The site on this target, the alpha-L-fucosidase C-terminal domain-containing protein from Pricia antarctica, mixes leucines and aromatic rings with charged side chains. A binder has to cover the oily parts without burying a charge that has no partner. All structures and outcomes here are computed predictions, with no assay behind them.

The target sequence: MKFHFKQGESVRYTKKKDSPSIYAVSLERPKGTMVLDHIQPTEDSQIFMLGYDQPLSYQFTEKKGLVIDITEEVLNTVGESYAYAFKIKGYERN

The starting binder, a 121-residue nanobody: EVQLVESGGGLVQPGGSLRLSCAASGSTPPFVLNAWYRQAPGKGRELVAGILGDYDTKYADSVKGRFTISRDNAKNTLYLQMNSLRPEDTAVYYCAFFVIDFGDFRLETYWGQGTLVTVSS

Predicted structure:
Amino acid sequence: MKFHFKQGESVRYTKKKDSPSIYAVSLERPKGTMVLDHIQPTEDSQIFMLGYDQPLSYQFTEKKGLVIDITEEVLNTVGESYAYAFKIKGYERN
Amino acid sequence: EVQLVESGGGLVQPGGSLRLSCAASGSTPPFVLNAWYRQAPGKGRELVAGILGDYDTKYADSVKGRFTISRDNAKNTLYLQMNSLRPEDTAVYYCAFFVIDFGDFRLETYWGQGTLVTVSS
């Protein structure tokens, strides 16, 4: 697996060639939010967490980056894991 | 399907060394994380060391400078070199391989059976 870039010690980003999607993999369980500071969603972006089949709510600002809301329902559905993955359909690199 | 076989555990005196091996067999897709975890009696399983993707490594603070994770891709084997062992390193050590199937967007997790490391005088 080749990671394109990283965010701190626990988050890594990867993408397939010619894909409109980028993936972020976290080794830490999110607590209410997940912040991704290397990408910006496009206007029609959809964001998914592995194990949950509905798009997640999010906000983007230049100061905070991409802030993904992760409710208790989402975390309970995904369950305990050792790696947590997000799919961002529609993004731009910051 | 991937099968993991761990070896190298045993009894060692404080200050000693052990090298754990984890041989992977079967179809080996690109792993997101190749890692060693450990579980001491009455405690949860904790990350000891990991290789993220091809080369990026992470260590628990309690083992930094003493343990070294490495991988031999030709042998499909993950290693943990453990030096300067302490009684608190006593645990069952598990190797774990994590794969993301980006087509189905699924996390597949493979665990070995565990190998016991006992550090005692």

Numbering runs sequentially along each chain, not by an antibody scheme. Substitutions are always in the nanobody, and the residues it touches are the target's. Each trial starts from the baseline, the best design so far.

## Trial 1: Positions 53 and 58

What comes of valine in place of Gly53 and tryptophan in place of Lys58? In CDR2, the glycine grazes Met1 and Phe3, while the lysine hydrogen-bonds to Ser10 and rests on Leu27. The design ranks about level, so the baseline stays. In a shifted pose, tryptophan covers Arg12 and Leu27 and valine brushes Thr14, perhaps just offsetting lost hydrogen bonds.

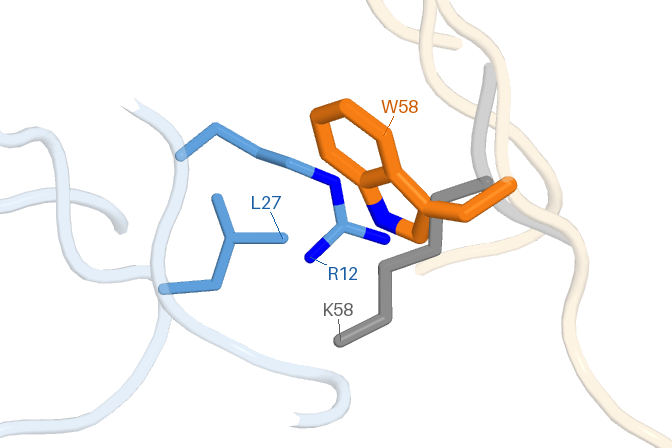
Tryptophan (orange) in place of Lys58 (gray), with the target's Arg12 and Leu27 (blue). In every panel, a dashed line is a polar contact in that particular model; a bond that most other predictions lack is treated as absent in the text.

## Trial 2: Position 102

How does valine fare in place of Phe102, a CDR3 ring lying against Met1, Thr14 and Tyr23? It outperforms in silico and becomes the baseline. Valine makes no lasting contact, but the pose shifts, bringing the binder's Phe98 to Ala83 and its Ile100 to Tyr23. The ring may have obstructed that fit.

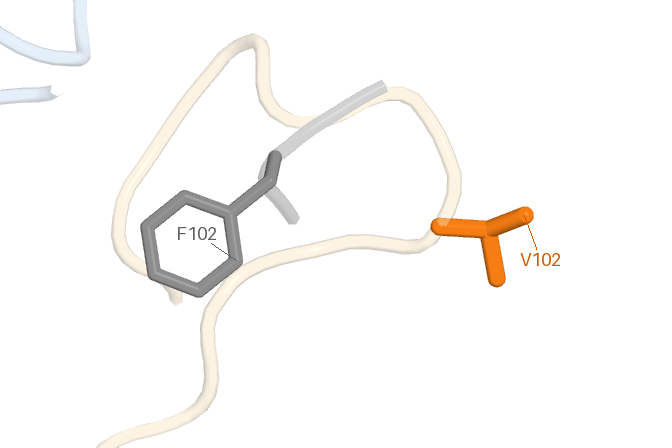
Valine in place of Phe102, with no target residue near enough to draw.

## Trial 3: Positions 30, 56 and 100

What about valine in place of Pro30, leucine in place of Asp56 and threonine in place of Ile100? The proline skims Lys2, the aspartate forms salt bridges with Lys6 and Arg12, and the isoleucine sits against Tyr23 and Leu50. The variant ranks far lower, and no reliable pose emerges. Removing a paired charge and making an oily contact polar are both plausible causes.

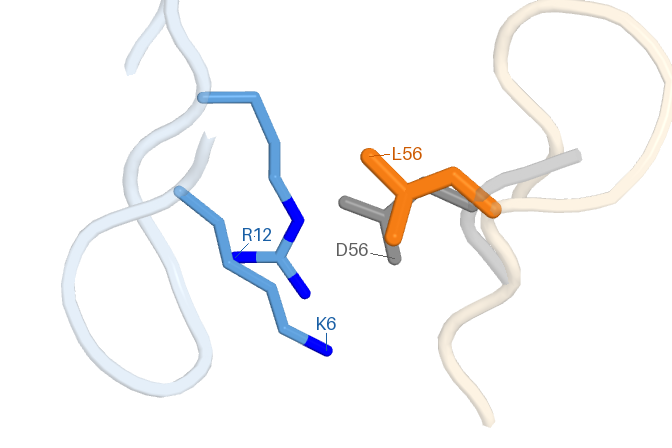
Leucine in place of Asp56, overlaid on the earlier pose beside the target's Lys6 and Arg12.

## Trial 4: Positions 30, 53 and 104

What follows from serine in place of both Pro30 and Gly53, with arginine in place of Asp104? Pro30 skims Lys2 and Gly53 has no steady partner, while Asp104 pairs with Lys16 and Lys87 and hydrogen-bonds to Tyr23. The modelled interaction gets stronger, and all three carry forward. The new residues touch little, but the binder's Phe105 settles against the target's Phe48, Leu50 and Tyr52. That hydrophobic burial may outweigh the lost salt bridges.

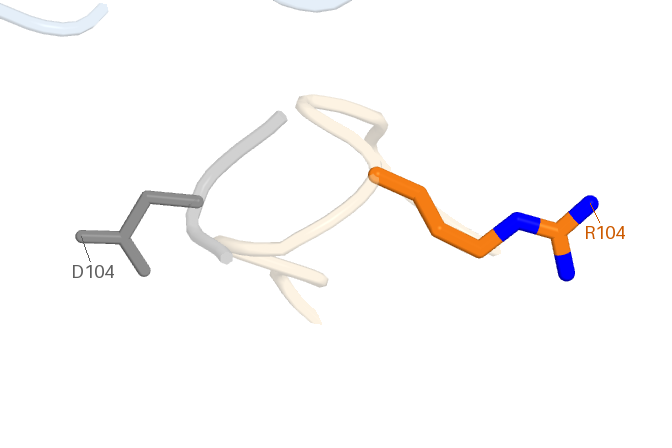
Arginine in place of Asp104, with no target residue close enough to show.

## Trial 5: Position 100

What does valine do in place of Ile100, the CDR3 contact for Tyr23 and Leu50? It underperforms in silico. Valine reaches the same partners but, being a carbon smaller, probably fills the space less snugly.

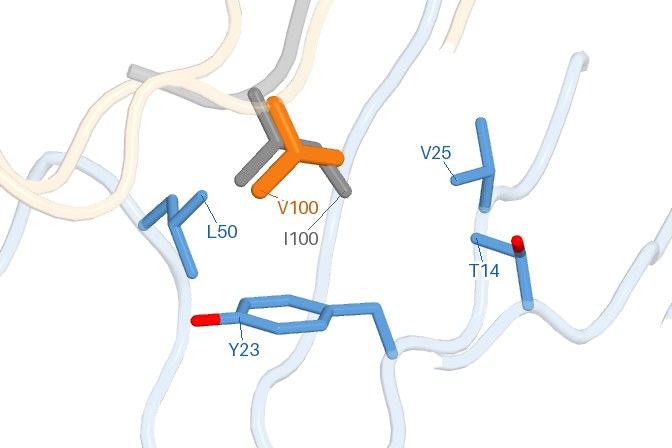
Valine in place of Ile100, among the target's Thr14, Tyr23, Val25 and Leu50.

## Trial 6: Positions 33, 55 and 56

How do isoleucine in place of Leu33, aspartate in place of Tyr55 and asparagine in place of Asp56 combine? Leu33 in CDR1 meets Leu27, Tyr55 has no stable contact, and Asp56 pairs with Arg12. The design ranks lower. Isoleucine adds Val25 and position 55 stays free, but neutral asparagine only grazes Lys6 and Arg12, making the lost salt bridge a likely cause.

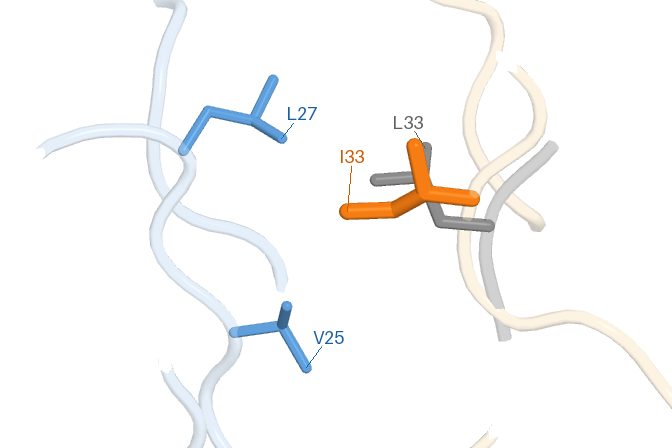
Isoleucine in place of Leu33, beside the target's Val25 and Leu27.

## Trial 7: Positions 56 and 100

What happens with asparagine in place of Asp56, the partner of Arg12, and valine in place of Ile100, which meets Tyr23 and Leu50? The modelled interaction gets weaker. Valine keeps those neighbors, while asparagine loses the salt bridge. Since valine alone already ranks lower, asparagine's share is uncertain.

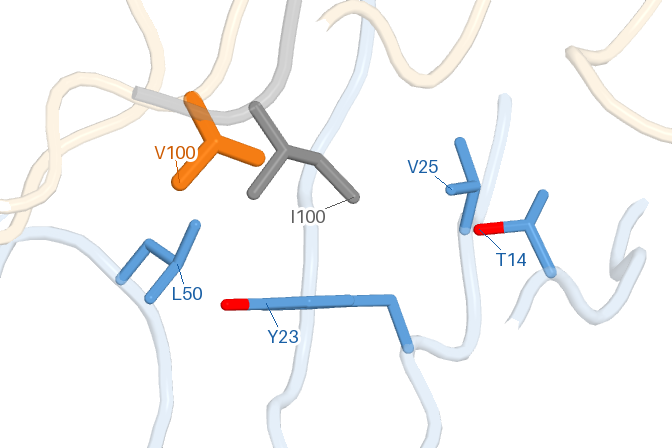
Valine in place of Ile100, near the target's Thr14, Tyr23, Val25 and Leu50.

## Trial 8: Position 31

Does aspartate in place of Phe31, whose backbone hydrogen-bonds to Lys2, make a difference? The ranking hardly moves, and the baseline stands. The bond persists, presumably because it needs no particular side chain.

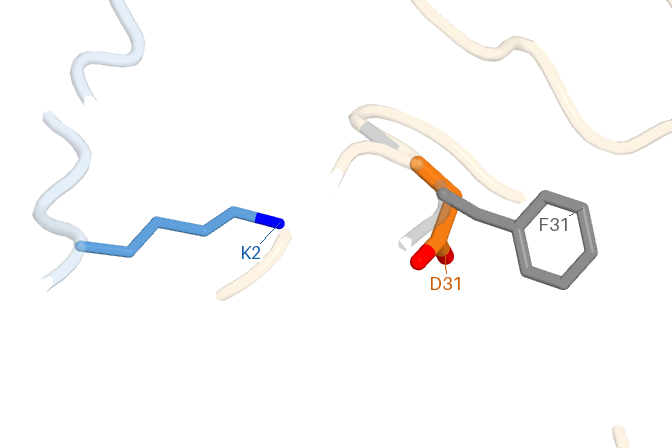
Aspartate in place of Phe31, next to the target's Lys2.

## Trial 9: Positions 33, 56 and 98

Where do tyrosine in place of Leu33, lysine in place of Asp56 and asparagine in place of Phe98 lead? The originals engage Leu27, Arg12, and Tyr82 with Ala83, respectively. The variant underperforms badly in silico. The pose shifts: tyrosine hydrogen-bonds to Ser81 and Ala83, lysine pairs with Glu9, and asparagine finds no partner. The framework's Tyr37 and Arg45 leave Tyr82, suggesting that the new polar bonds cannot replace the original packing.

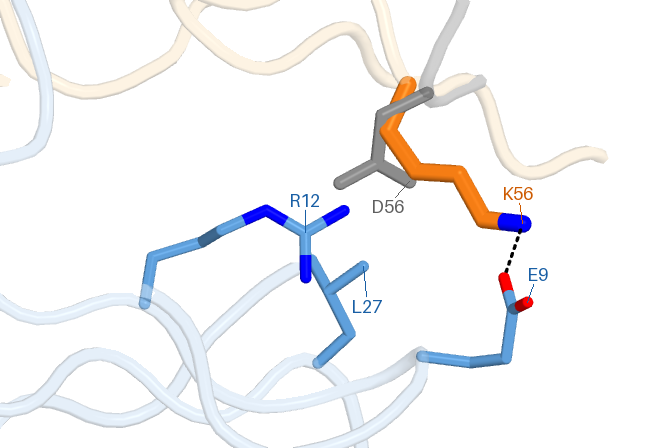
Lysine in place of Asp56, with the target's Glu9, Arg12 and Leu27.

## Trial 10: Positions 52, 98 and 100

What of glutamine in place of Leu52, with valine in place of both Phe98 and Ile100? The leucine leans on Arg12, the phenylalanine on Tyr82 and Ala83, and the isoleucine on Tyr23 and Leu50. The modelled interaction gets much weaker. Glutamine hydrogen-bonds to Arg12, but Val98 falls out of contact and Val100 trades Leu50 for Met1. Both valines are probably too short.

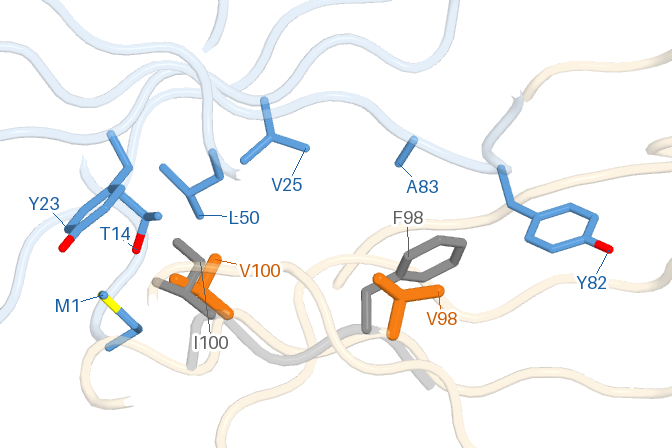
Valines in place of Ile100 and Phe98, with target residues including Tyr23, Leu50, Tyr82 and Ala83.

## Trial 11: Position 31

How does tyrosine compare in place of Phe31, which holds Lys2 through its backbone? The two rank about equally, leaving the baseline as it is. Tyrosine has no steady contact, so that backbone bond appears dispensable.

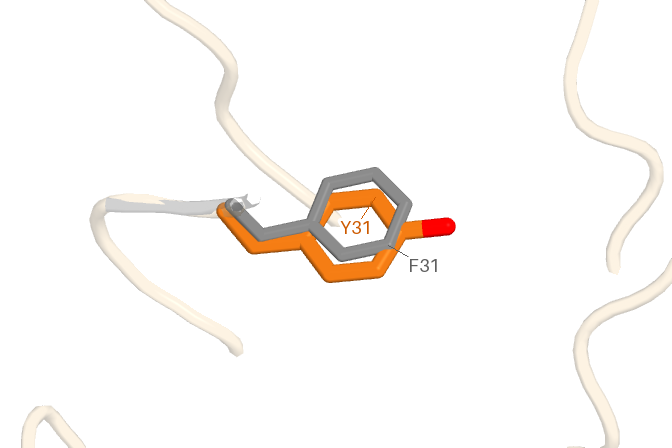
Tyrosine in place of Phe31, with no target residue within drawing range.

## Trial 12: Positions 33 and 52

What results from phenylalanine in place of both Leu33, which touches Leu27, and Leu52, which touches Arg12? This design ranks far higher and becomes the baseline. Both rings meet Leu27, and Phe52 also keeps Arg12. Broad aromatic faces likely bury the leucine better and suit arginine's flat charged group, though neither ring is tested alone.

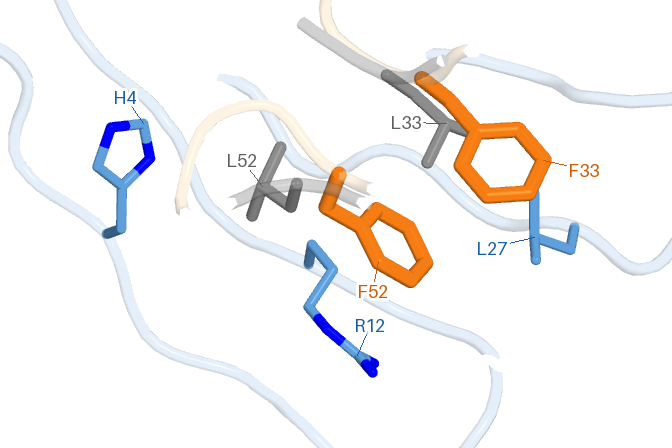
Phenylalanines in place of Leu52 and Leu33, by the target's His4, Arg12 and Leu27.

## Trial 13: Positions 33 and 52 again

What is the effect of isoleucine in place of Phe33 and leucine in place of Phe52, the rings covering Leu27 and Arg12? The pair underperforms in silico. Leucine keeps both partners, but isoleucine moves to Val25 and the binder's Lys58 leaves Leu27. Thinner coverage of Leu27 may explain the drop.

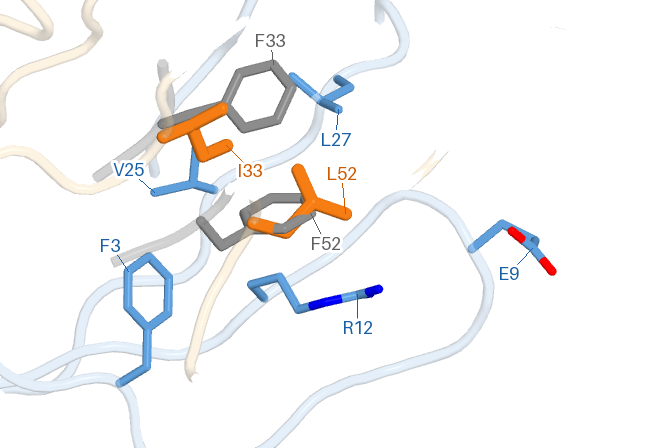
Leucine in place of Phe52 and isoleucine in place of Phe33, with target residues including Arg12, Val25 and Leu27.

## Trial 14: Positions 100 and 105

How do valine in place of Ile100 and aspartate in place of Phe105 fare? Ile100 meets Tyr23 and Leu50. Phe105 nestles among the target's Phe48, Leu50, Tyr52, Asp53 and Lys87, with a backbone hydrogen bond to Gly51. The modelled interaction weakens. Aspartate bonds to Tyr23 and pairs with Lys87, but both new residues leave Leu50, probably sacrificing hydrophobic burial.

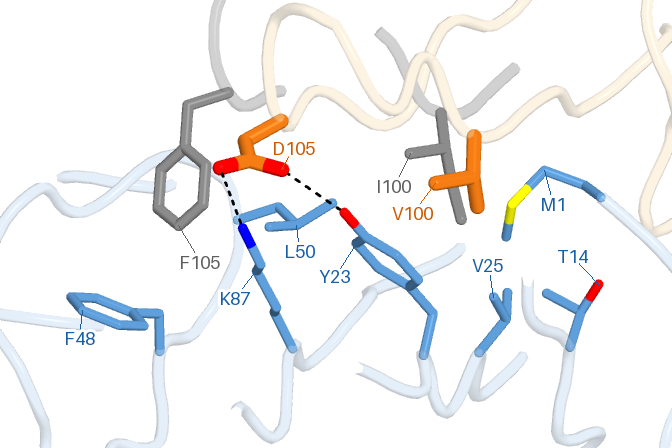
Aspartate in place of Phe105 and valine in place of Ile100, with target residues including Tyr23, Phe48, Leu50 and Lys87.

## Trial 15: Positions 33 and 105

And what about isoleucine in place of Phe33, on Leu27, with aspartate in place of Phe105, on the patch around Phe48? The design ranks lower. Isoleucine retains Leu27, and aspartate again takes Tyr23 and Lys87. These polar bonds seem a poor exchange for the ring, although isoleucine may share the blame.

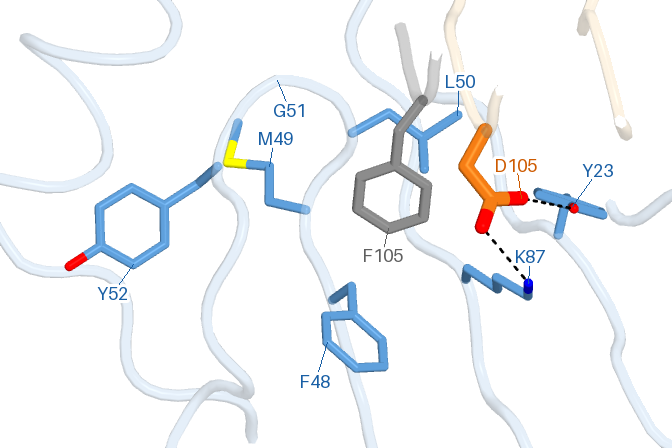
Aspartate in place of Phe105, with target residues including Tyr23, Phe48, Leu50 and Lys87.

## Trial 16: Position 31

On this baseline, what does aspartate do in place of Phe31, which now has no lasting contact? The ranking is essentially unchanged, and the baseline stays. Aspartate also sits free, consistent with a position at the interface's margin.

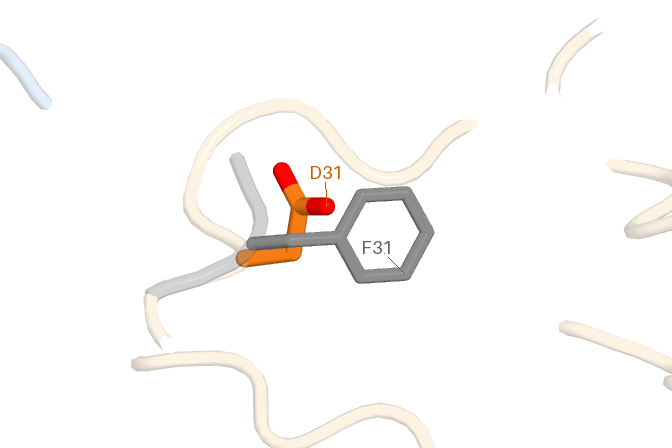
Aspartate in place of Phe31, with no target residue near enough to appear.

## Trial 17: Positions 52, 56 and 100

What comes of valine in place of Phe52, asparagine in place of Asp56 and leucine in place of Ile100? Phe52 covers Arg12 and Leu27, Asp56 bridges Lys6 and Arg12, and Ile100 meets Tyr23 and Leu50. The modelled interaction gets far weaker. Valine loses Leu27, asparagine its salt bridges and leucine Leu50, so the damage is probably shared.

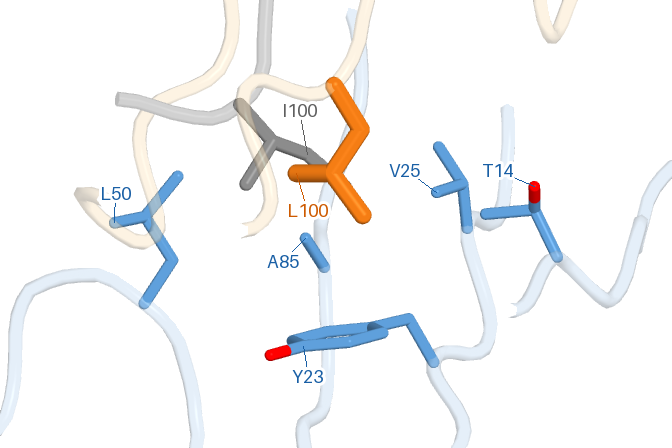
Leucine in place of Ile100, among the target's Thr14, Tyr23, Val25, Leu50 and Ala85.

## Trial 18: Positions 56 and 100

How does this baseline take asparagine in place of Asp56, paired with Lys6 and Arg12, and valine in place of Ile100, against Tyr23 and Leu50? It underperforms by a wide margin in silico. Valine keeps its partners and adds Met1, while asparagine merely brushes Arg12. The drop exceeds that in trial 7, perhaps because the aspartate here also serves Lys6.

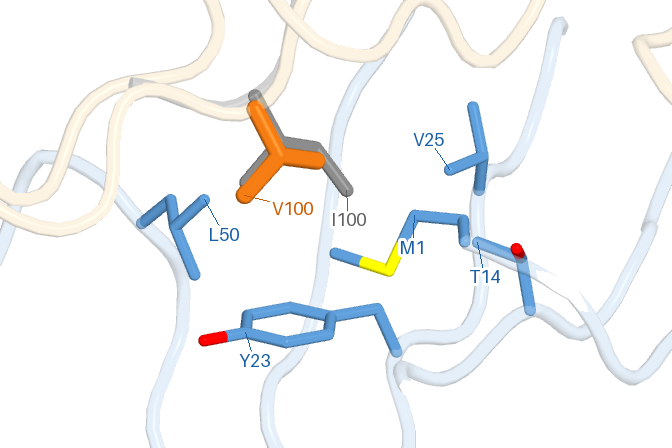
Valine in place of Ile100, with the target's Met1, Thr14, Tyr23, Val25 and Leu50.

## Trial 19: Positions 56, 98 and 106

What happens with asparagine in place of both Asp56 and Phe98, plus lysine in place of Arg106? Asp56 pairs with Lys6 and Arg12, Phe98 rests on Tyr82 and Ala83, and Arg106 skims Leu50 and Gly51. The variant ranks much lower. Lysine behaves like the arginine, so the likelier causes are the asparagines, which give up the salt bridges and Tyr82.

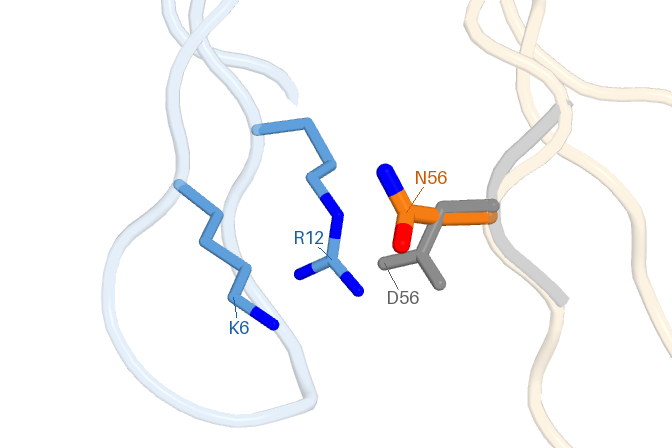
Asparagine in place of Asp56, beside the target's Lys6 and Arg12.

## What the target wants

The best design comes from trial 12 and carries the substitutions of trials 2 and 4 too. It ranks far above the start, with a confidently predicted interface.

Its sequence: EVQLVESGGGLVQPGGSLRLSCAASGSTPSFVFNAWYRQAPGKGRELVAGIFSDYDTKYADSVKGRFTISRDNAKNTLYLQMNSLRPEDTAVYYCAFFVIDVGRFRLETYWGQGTLVTVSS

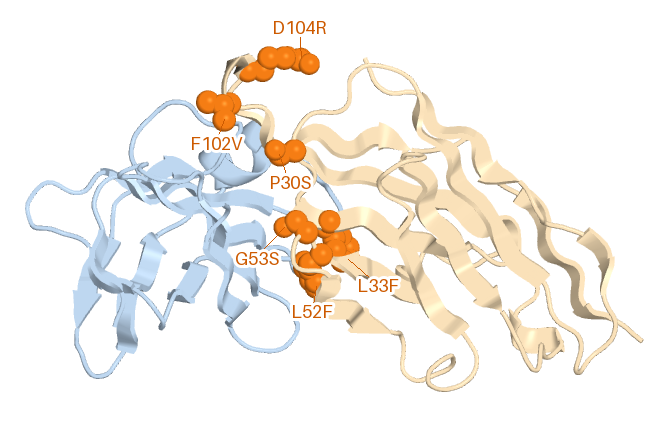
The final complex, with the target pale blue, the binder pale orange and side chains that differ from the start as orange spheres.

The predictions favor aromatic rings over this target's hydrophobic patches: the binder's Phe33 and Phe52 on Leu27, Phe98 on Tyr82 and Ala83, and Phe105 among Phe48, Leu50 and Tyr52. The framework's Tyr37, Arg45 and Trp111 also gather at Tyr82, while the binder's Leu107 lies along Ala83 to Ala85. Position 100 does best with isoleucine, against Tyr23 and Leu50.

The favored charges are the binder's Asp56, facing Lys6 and Arg12, and its Lys58, facing Glu9. Every variant lacking Asp56 ranks lower, though each has other substitutions too. Position 31 tolerates aspartate or tyrosine, and position 102 prefers valine to a bulky ring.

The predictions argue against shortening Ile100, removing the negative charge at 56, or trading the interface rings for small or polar side chains, even when the trade brings a new hydrogen bond or salt bridge.